Student: The site on this YodC family protein from Aeromonas mixes exposed strand backbone, aromatic and aliphatic side chains, and acidic groups. How does an antibody Fv cover the greasy parts while satisfying the polar ones?

The target: MSNYSVGDVVRLKSGGPMMTVTGRNYDNNCVCAWFDQMKEFSAIYPDAALYSEAQVQAQVQAQAERDREEMRRLSASLNDY

The starting Fv: VH: EVQLVESGGGLVQPGGSLRLSCAASGFTFSSSMIHWVRQAPGKGLEWVASINLYNGNTYYADSVKGRFTISADTSKNTAYLQMNSLRAEDTAVYYCARSGSYYTSGLYFDYWGQGTLVTVSS VL: DIQMTQSPSSLSASVGDRVTITCRASQSILNFLAWYQQKPGKAPKLLIYSASTLESGVPSRFSGSRSGTDFTLTISSLQPEDFATYYCQQSLATPDSFFTFGQGTKVEIK

In silico complex, binder last:
Amino acid sequence: MSNYSVGDVVRLKSGGPMMTVTGRNYDNNCVCAWFDQMKEFSAIYPDAALYSEAQVQAQVQAQAERDREEMRRLSASLNDY
Amino acid sequence: EVQLVESGGGLVQPGGSLRLSCAASGFTFSSSMIHWVRQAPGKGLEWVASINLYNGNTYYADSVKGRFTISADTSKNTAYLQMNSLRAEDTAVYYCARSGSYYTSGLYFDYWGQGTLVTVSS
Amino acid sequence: DIQMTQSPSSLSASVGDRVTITCRASQSILNFLAWYQQKPGKAPKLLIYSASTLESGVPSRFSGSRSGTDFTLTISSLQPEDFATYYCQQSLATPDSFFTFGQGTKVEIK
């Protein structure tokens, strides 16, 4: 059903800025708004196209852990030569 | 090419009924919304009713709620406007118009038919 | 309900003139506004959506802008085919406020 409420912070699954849910349209899609350099932008997205702020944070942490592991592997490899 | 063709307009007495048709071609009908927008002689545009063909939901302006019914037959790619209890103020050219059933950029009417005239007069 | 107030109701202009038409929303509609052109005896034609995005095939002399709840359609150099009536339409379509058109602006030959 409706995964997001007014005031929730979300991001497109494909990337881009964090957006605030300001309401819903007639078809129950999220009306999203955000600012870039003091300009206001807006668009309408279905819930299925969005990650929650918690989901975005979890993905950022997972990627940071993979990056740290890759740097450990590279450092170990260079030290062997 | 996208085509929308209205039919069924005519002269009718107050209190009468009329059914308009909007025959569609050139696009995926079942994933669209169809809208009726009217224009009284010499006046501006007024939204009347809409149907979302993907989910079947219907929407009506307050001025027609309870008197008009929008419907569709997807096997014929045709939307209908059943108009009951007609009043003189319903006299207008009735356009059907299309939008997608889903929009990131809002709900706007990207294609319109030619219109059909409905005259409600004694 | 959201009301769209369009001004002026009519204007007279010459070919080559810069023409500006204004539409004001009674409450925020963000950038969800469309502009239509209608010639006598014809259906409306979409010009602009999302306040400033030109529909495919619309000449670049047409432009749209937004300042808060005030929206502007500009024709930079009026052509003979641009004499028509122009309508704005709020396209946000919330559950409490569906479609609303401005009352129209007629652009006539001077």

Tutor: All structures and binding changes here are computed, with none confirmed by measurement. Numbering is sequential along each chain; binder residues carry VH or VL, and bare ones belong to the target.

Initially, the target's loop residue Y26 is surrounded by VH M33, VH Y59, VH L107, VL A93, VL P95 and VL F98, while VH N55 hydrogen-bonds to D27. Along the target's strand, VH T104 pairs backbones with I44, VL F32 covers S42, A43 and I44, and VL R66 forms a salt bridge with E40.

Student: Is VH S101P with VL L30I and VL F98L worth it?

Tutor: Probably not; binding is predicted to fall. Originally, VL L30 rests against S42 and VL F98 against Y26, while VH S101 has no steady contact. The mutant cannot be placed reliably, so losing a ring beside Y26 is only a possible cause.

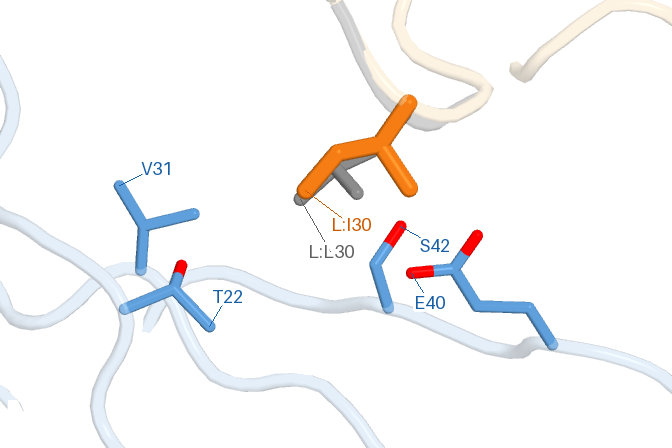
VL L30I near target V31, E40 and S42, with the old side chain gray, the new one orange and target residues blue. Each close-up shows one of several predicted models, with close polar atoms joined by dashes; only those that persist from model to model count as bonds in the text.

Student: How does predicted affinity respond to VH S101I, VL A93P and VL P95F?

Tutor: It falls, so the starting design stays. In CDR-L3, VL A93 shares a backbone hydrogen bond with Y26, and VL P95 lies against N25 and Y26. Proline restricts the backbone and lacks an amide hydrogen, so relocating it may distort this loop, though no dependable model shows that.

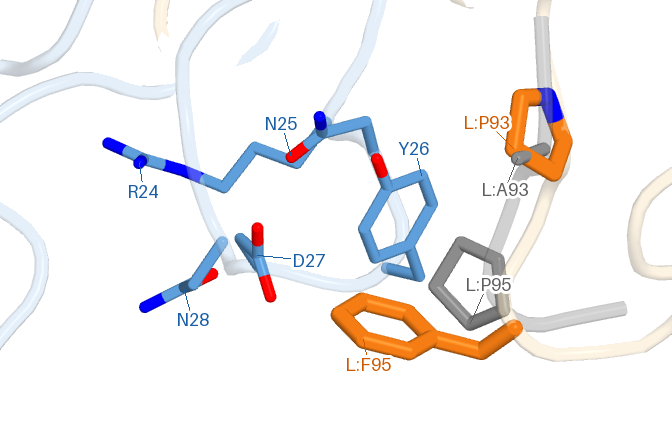
VL P95F and VL A93P beside target R24 through N28.

Student: Is binding impaired by VH T104K with VL A93G?

Tutor: Not at all; it's predicted to be enhanced, and this mutant becomes the current lead. VH K104 in CDR-H3 keeps the backbone bond to I44 and the packing against Y45. VL G93 gives up packing against Y26 but retains its backbone bond. Lysine's long chain may suit Y45, or glycine may relax its loop; the two effects aren't separated.

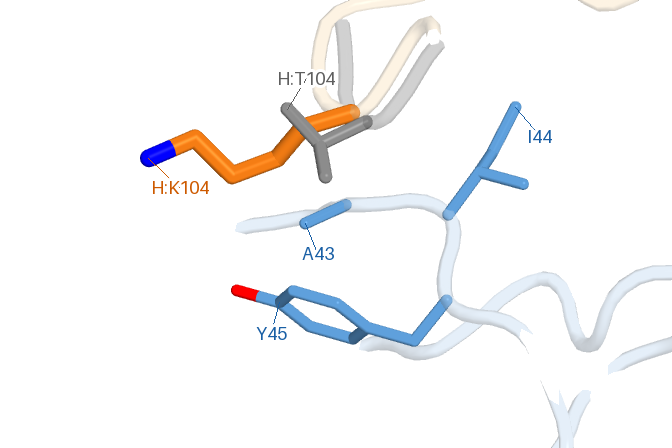
VH T104K beside target A43, I44 and Y45.

Student: Summarise the binding consequence of VL S91T.

Tutor: Enhanced predicted binding, so the change is carried forward. Neither side chain steadily touches the target. Elsewhere, VH Y102 gains contact with I44 and VL F32 with V31, while VH N52 and VH N57 lose hydrogen bonds to D27. The extra methyl in CDR-L3 presumably acts indirectly, by adjusting the loops.

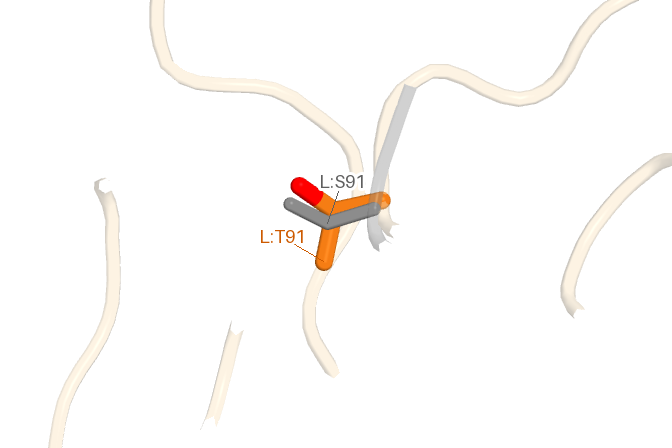
VL S91T, with no target residue close enough to draw.

Student: I'm thinking about VH G106F with VL G93N. Worth it?

Tutor: Probably not; binding is predicted to fall sharply. In the current lead, VH G106 grazes I44 and VL G93 bonds to the backbone of Y26. Replacing both glycines may crowd or strain the loops, but the mutant's arrangement is uncertain.

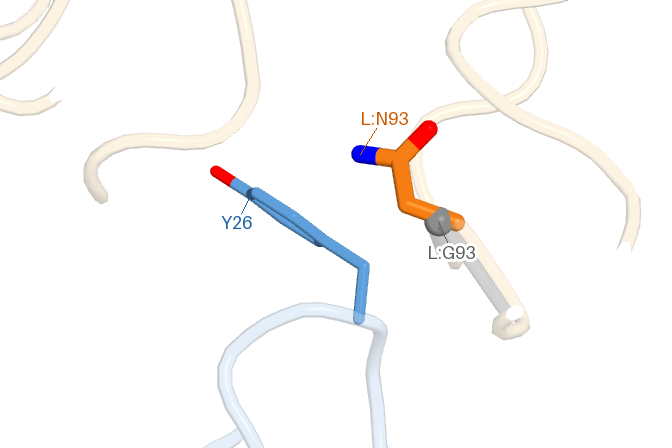
VL G93N beside target Y26.

Student: Describe the predicted affinity after VH Y59V and VL F98M.

Tutor: It falls steeply. Both replacements still touch Y26, but valine in CDR-H2 cannot supply the hydrogen bond that VH Y59 makes to D27. VH Y102 also loses its hold on I44, and VL F99 its contact with Y26. Aromatic neighbors may suit Y26 better, though neither change is isolated.

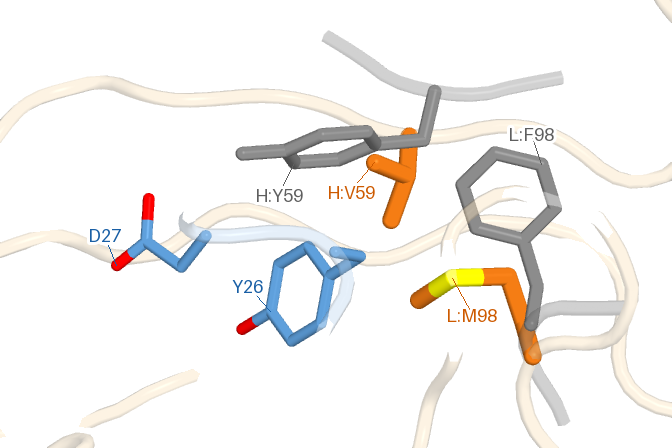
VH Y59V and VL F98M beside target Y26 and D27.

Student: Do VH M33W, VH K104Y and VL F99L impair binding?

Tutor: Yes, severely, by prediction. VH M33 and VL F99 both flank Y26 in the current lead, and VH K104 lies along I44 and Y45. Tryptophan might overfill the space around Y26, but there is no trustworthy placement to check this against.

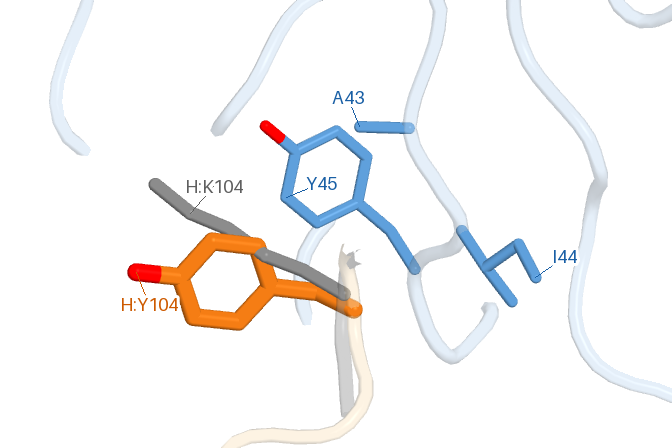
VH K104Y beside target A43, I44 and Y45.

Student: Sum up VH Y59E with VL F32S.

Tutor: Greatly reduced predicted binding, with no clear bound arrangement. VH Y59 serves both Y26 and D27, and glutamate would bring negative charge toward that aspartate. VL F32 in CDR-L1 spans V31, S42, A43 and I44, a surface serine is probably too small to cover. Either could contribute.

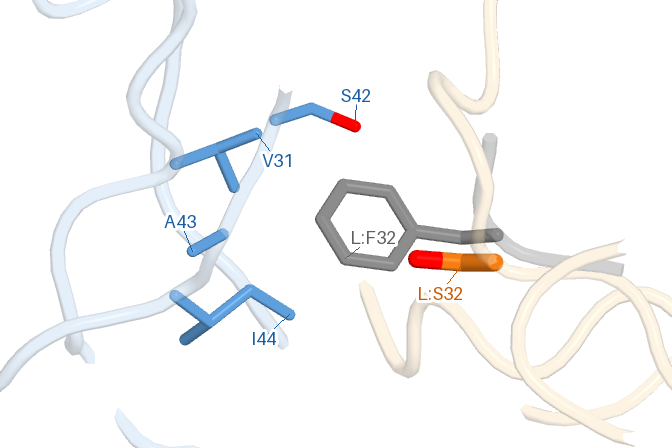
VL F32S, laid onto the earlier design's pose, near target V31, S42, A43 and I44.

Student: Would VH K104S, VH G106S and VH L107N be worthwhile?

Tutor: Probably not; weaker binding is expected. VH S104 only brushes I44, losing the backbone bond and the Y45 packing, and VH S106 lacks glycine's faint contact with I44. VH N107 hydrogen-bonds to Y26 where leucine packs. VH Y102 also leaves I44 and P46. Bonds to D27 return, but apparently don't compensate for loosening CDR-H3.

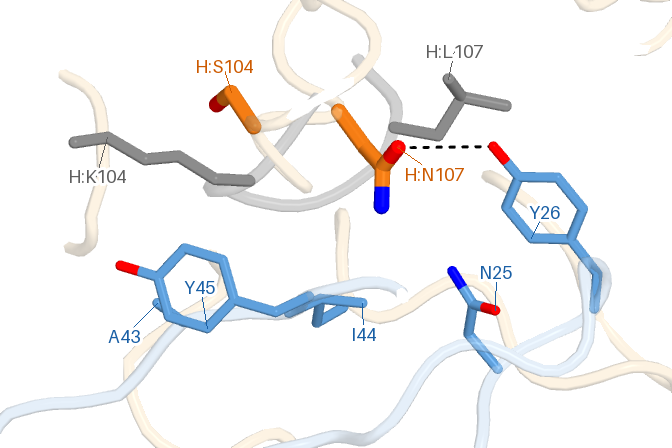
VH K104S and VH L107N near target Y26, I44 and Y45.

Student: What happens to predicted affinity with VH M33F and VH Y102M?

Tutor: It drops a long way. VH Y102 packs against I44 and P46 and hydrogen-bonds to the I44 backbone; methionine has neither its ring nor its hydroxyl. At VH 33, a rigid ring replaces a flexible neighbor of Y26. The new contacts are too uncertain to apportion blame.

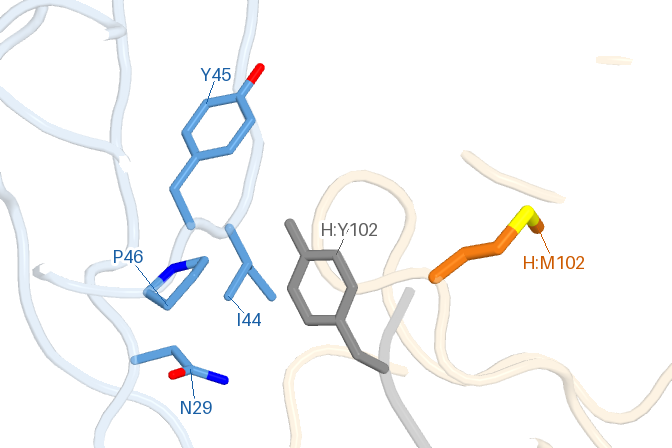
VH Y102M near target N29, I44, Y45 and P46.

Student: Is binding impaired by VH Y102F alone?

Tutor: Yes, it's predicted to be badly impaired. The hydrogen bond to I44 disappears, and the ring only skims N25, N29 and I44. VH Y103 gains contact with Y45 and VH N52 with D27, while VL L30 leaves A33. In this background, the hydroxyl seems to help seat the ring.

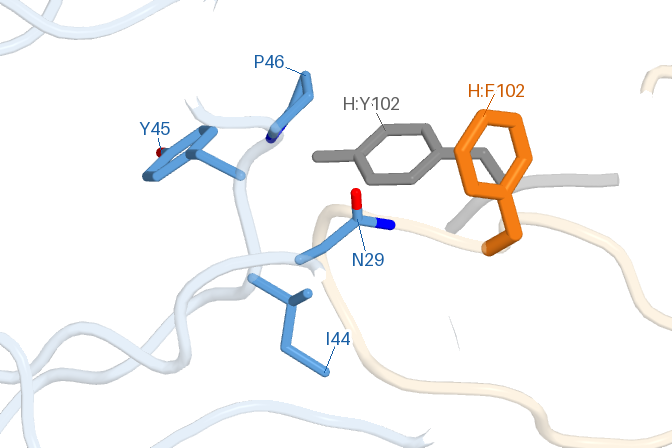
VH Y102F near target N29, I44, Y45 and P46.

Student: What is the binding consequence of VL L30K?

Tutor: Much reduced binding, as computed. Leucine touches A33 and S42; lysine touches T22 and S42 and adds a salt bridge to E40. Yet VH Y102 loses I44 and P46, even as bonds to D27 return. An exposed salt bridge competes with water and may not repay that loss.

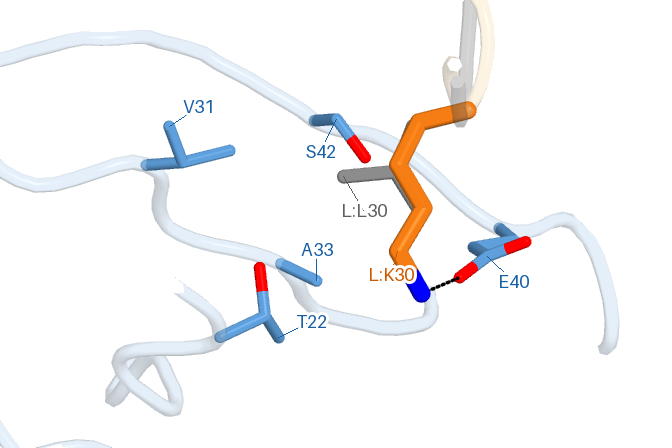
VL L30K near target T22, A33, E40 and S42.

Student: Are VH N52Y, VL P95W and VL F98S worth making?

Tutor: Probably not; a large loss of binding is predicted. VH N52 sits at the fringe of D27, VL P95 meets N25 and Y26, and VL F98 meets Y26. Adding two bulky rings and removing another may spoil the fit around that loop, although the mutant has no reliable pose.

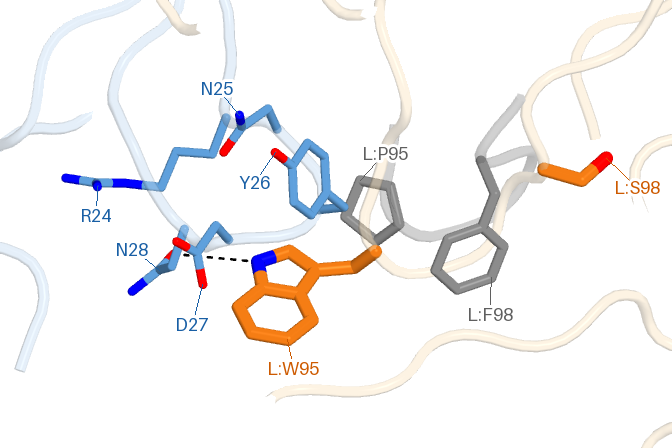
VL P95W and VL F98S beside target R24 through N28.

Student: Describe the effect of VL G93E on predicted affinity.

Tutor: It falls heavily. Glutamate keeps the backbone bond to Y26 and adds packing against it, while VL F99 loses its contact there. These contacts hardly explain so large a drop; the position may tolerate bulk or charge poorly.

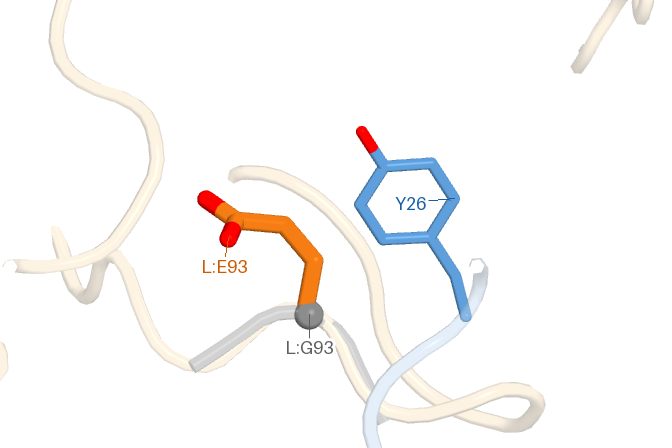
VL G93E beside target Y26.

Student: Does binding suffer with VH N57R and VH K104F?

Tutor: Yes, it's expected to suffer greatly. VH N57 lightly touches D27, so arginine looks complementary, and phenylalanine might replace lysine's packing against Y45. But the mutant cannot be confidently positioned, so neither interaction is established and the cause remains open.

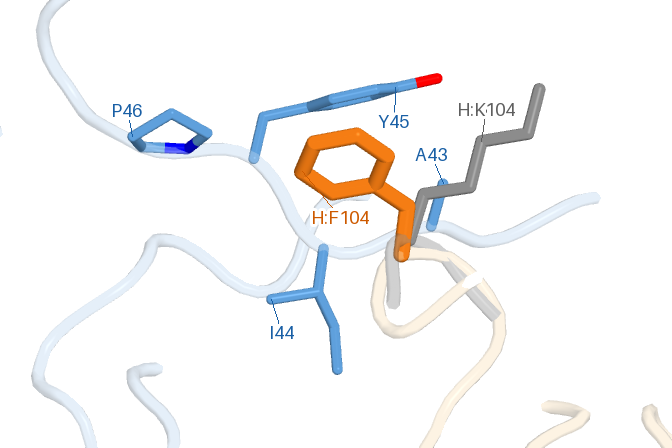
VH K104F beside target A43 through P46.

Student: Summarise the consequence of VH I34M, VH Y102F and VL F99P.

Tutor: Enhanced predicted binding, and all three are kept. VH F102 lacks tyrosine's hydrogen bond but packs against N29 and Y45 as well as I44 and P46. VL P99 preserves contact with Y26, and VH 34 has no steady target contact either way. VH N52 and VH N57 regain D27, and VL T94 pairs backbones with Y26, although VL N31 loses bonds to E40 and S42, and VL L30 leaves A33. Since VH Y102F alone fares so poorly, one or both companions probably help its ring settle.

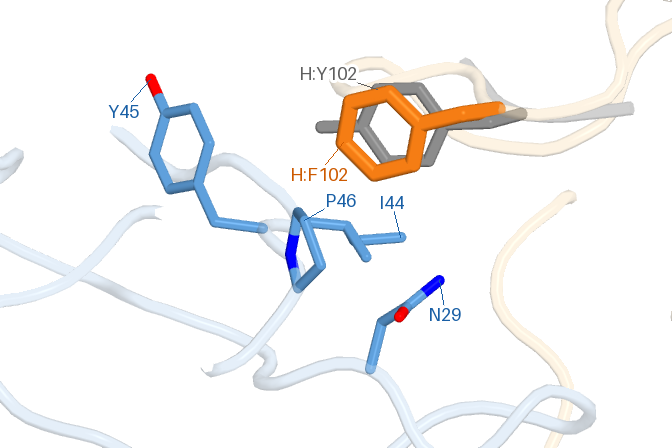
VH Y102F in this mutant, near target N29, I44, Y45 and P46.

Student: Which design comes out best overall?

Tutor: That one, carrying VH I34M, VH Y102F, VH T104K, VL S91T, VL A93G and VL F99P. Its predicted binding is far better than the start's, with moderate confidence in the modelled interface.

Its sequence: VH: EVQLVESGGGLVQPGGSLRLSCAASGFTFSSSMMHWVRQAPGKGLEWVASINLYNGNTYYADSVKGRFTISADTSKNTAYLQMNSLRAEDTAVYYCARSGSFYKSGLYFDYWGQGTLVTVSS VL: DIQMTQSPSSLSASVGDRVTITCRASQSILNFLAWYQQKPGKAPKLLIYSASTLESGVPSRFSGSRSGTDFTLTISSLQPEDFATYYCQQTLGTPDSFPTFGQGTKVEIK

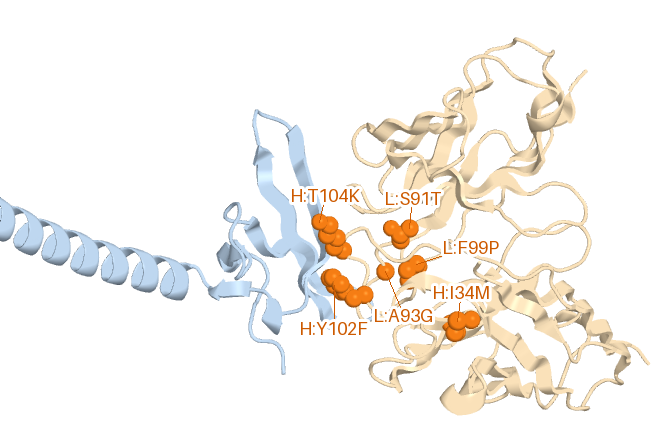
The whole final complex, with the target pale blue, the binder pale orange and side chains that differ from the start as orange spheres.

Student: So what does this target want from a binder?

Tutor: The predictions favor a hydrophobic, partly aromatic enclosure for Y26, built from VH M33, VH Y59, VH L107, VL F98 and VL P99, with glycine at VL 93 and a CDR-L3 backbone bond. For D27, they favor neutral hydrogen-bond donors: VH N52, VH N55, VH N57 and VH Y59. Along the strand, they favor VH K104 pairing backbones with I44, well-seated rings at VH 102 and VL 32, leucine at VL 30, and VL R66 opposite E40.

They disfavor glutamate at VL 93 and lysine at VL 30, and, less certainly because those changes come in groups, crowding Y26 or trading CDR-H3 packing for small polar side chains. At VH 102, they favor dropping the hydroxyl only when accompanying changes let the ring pack fully.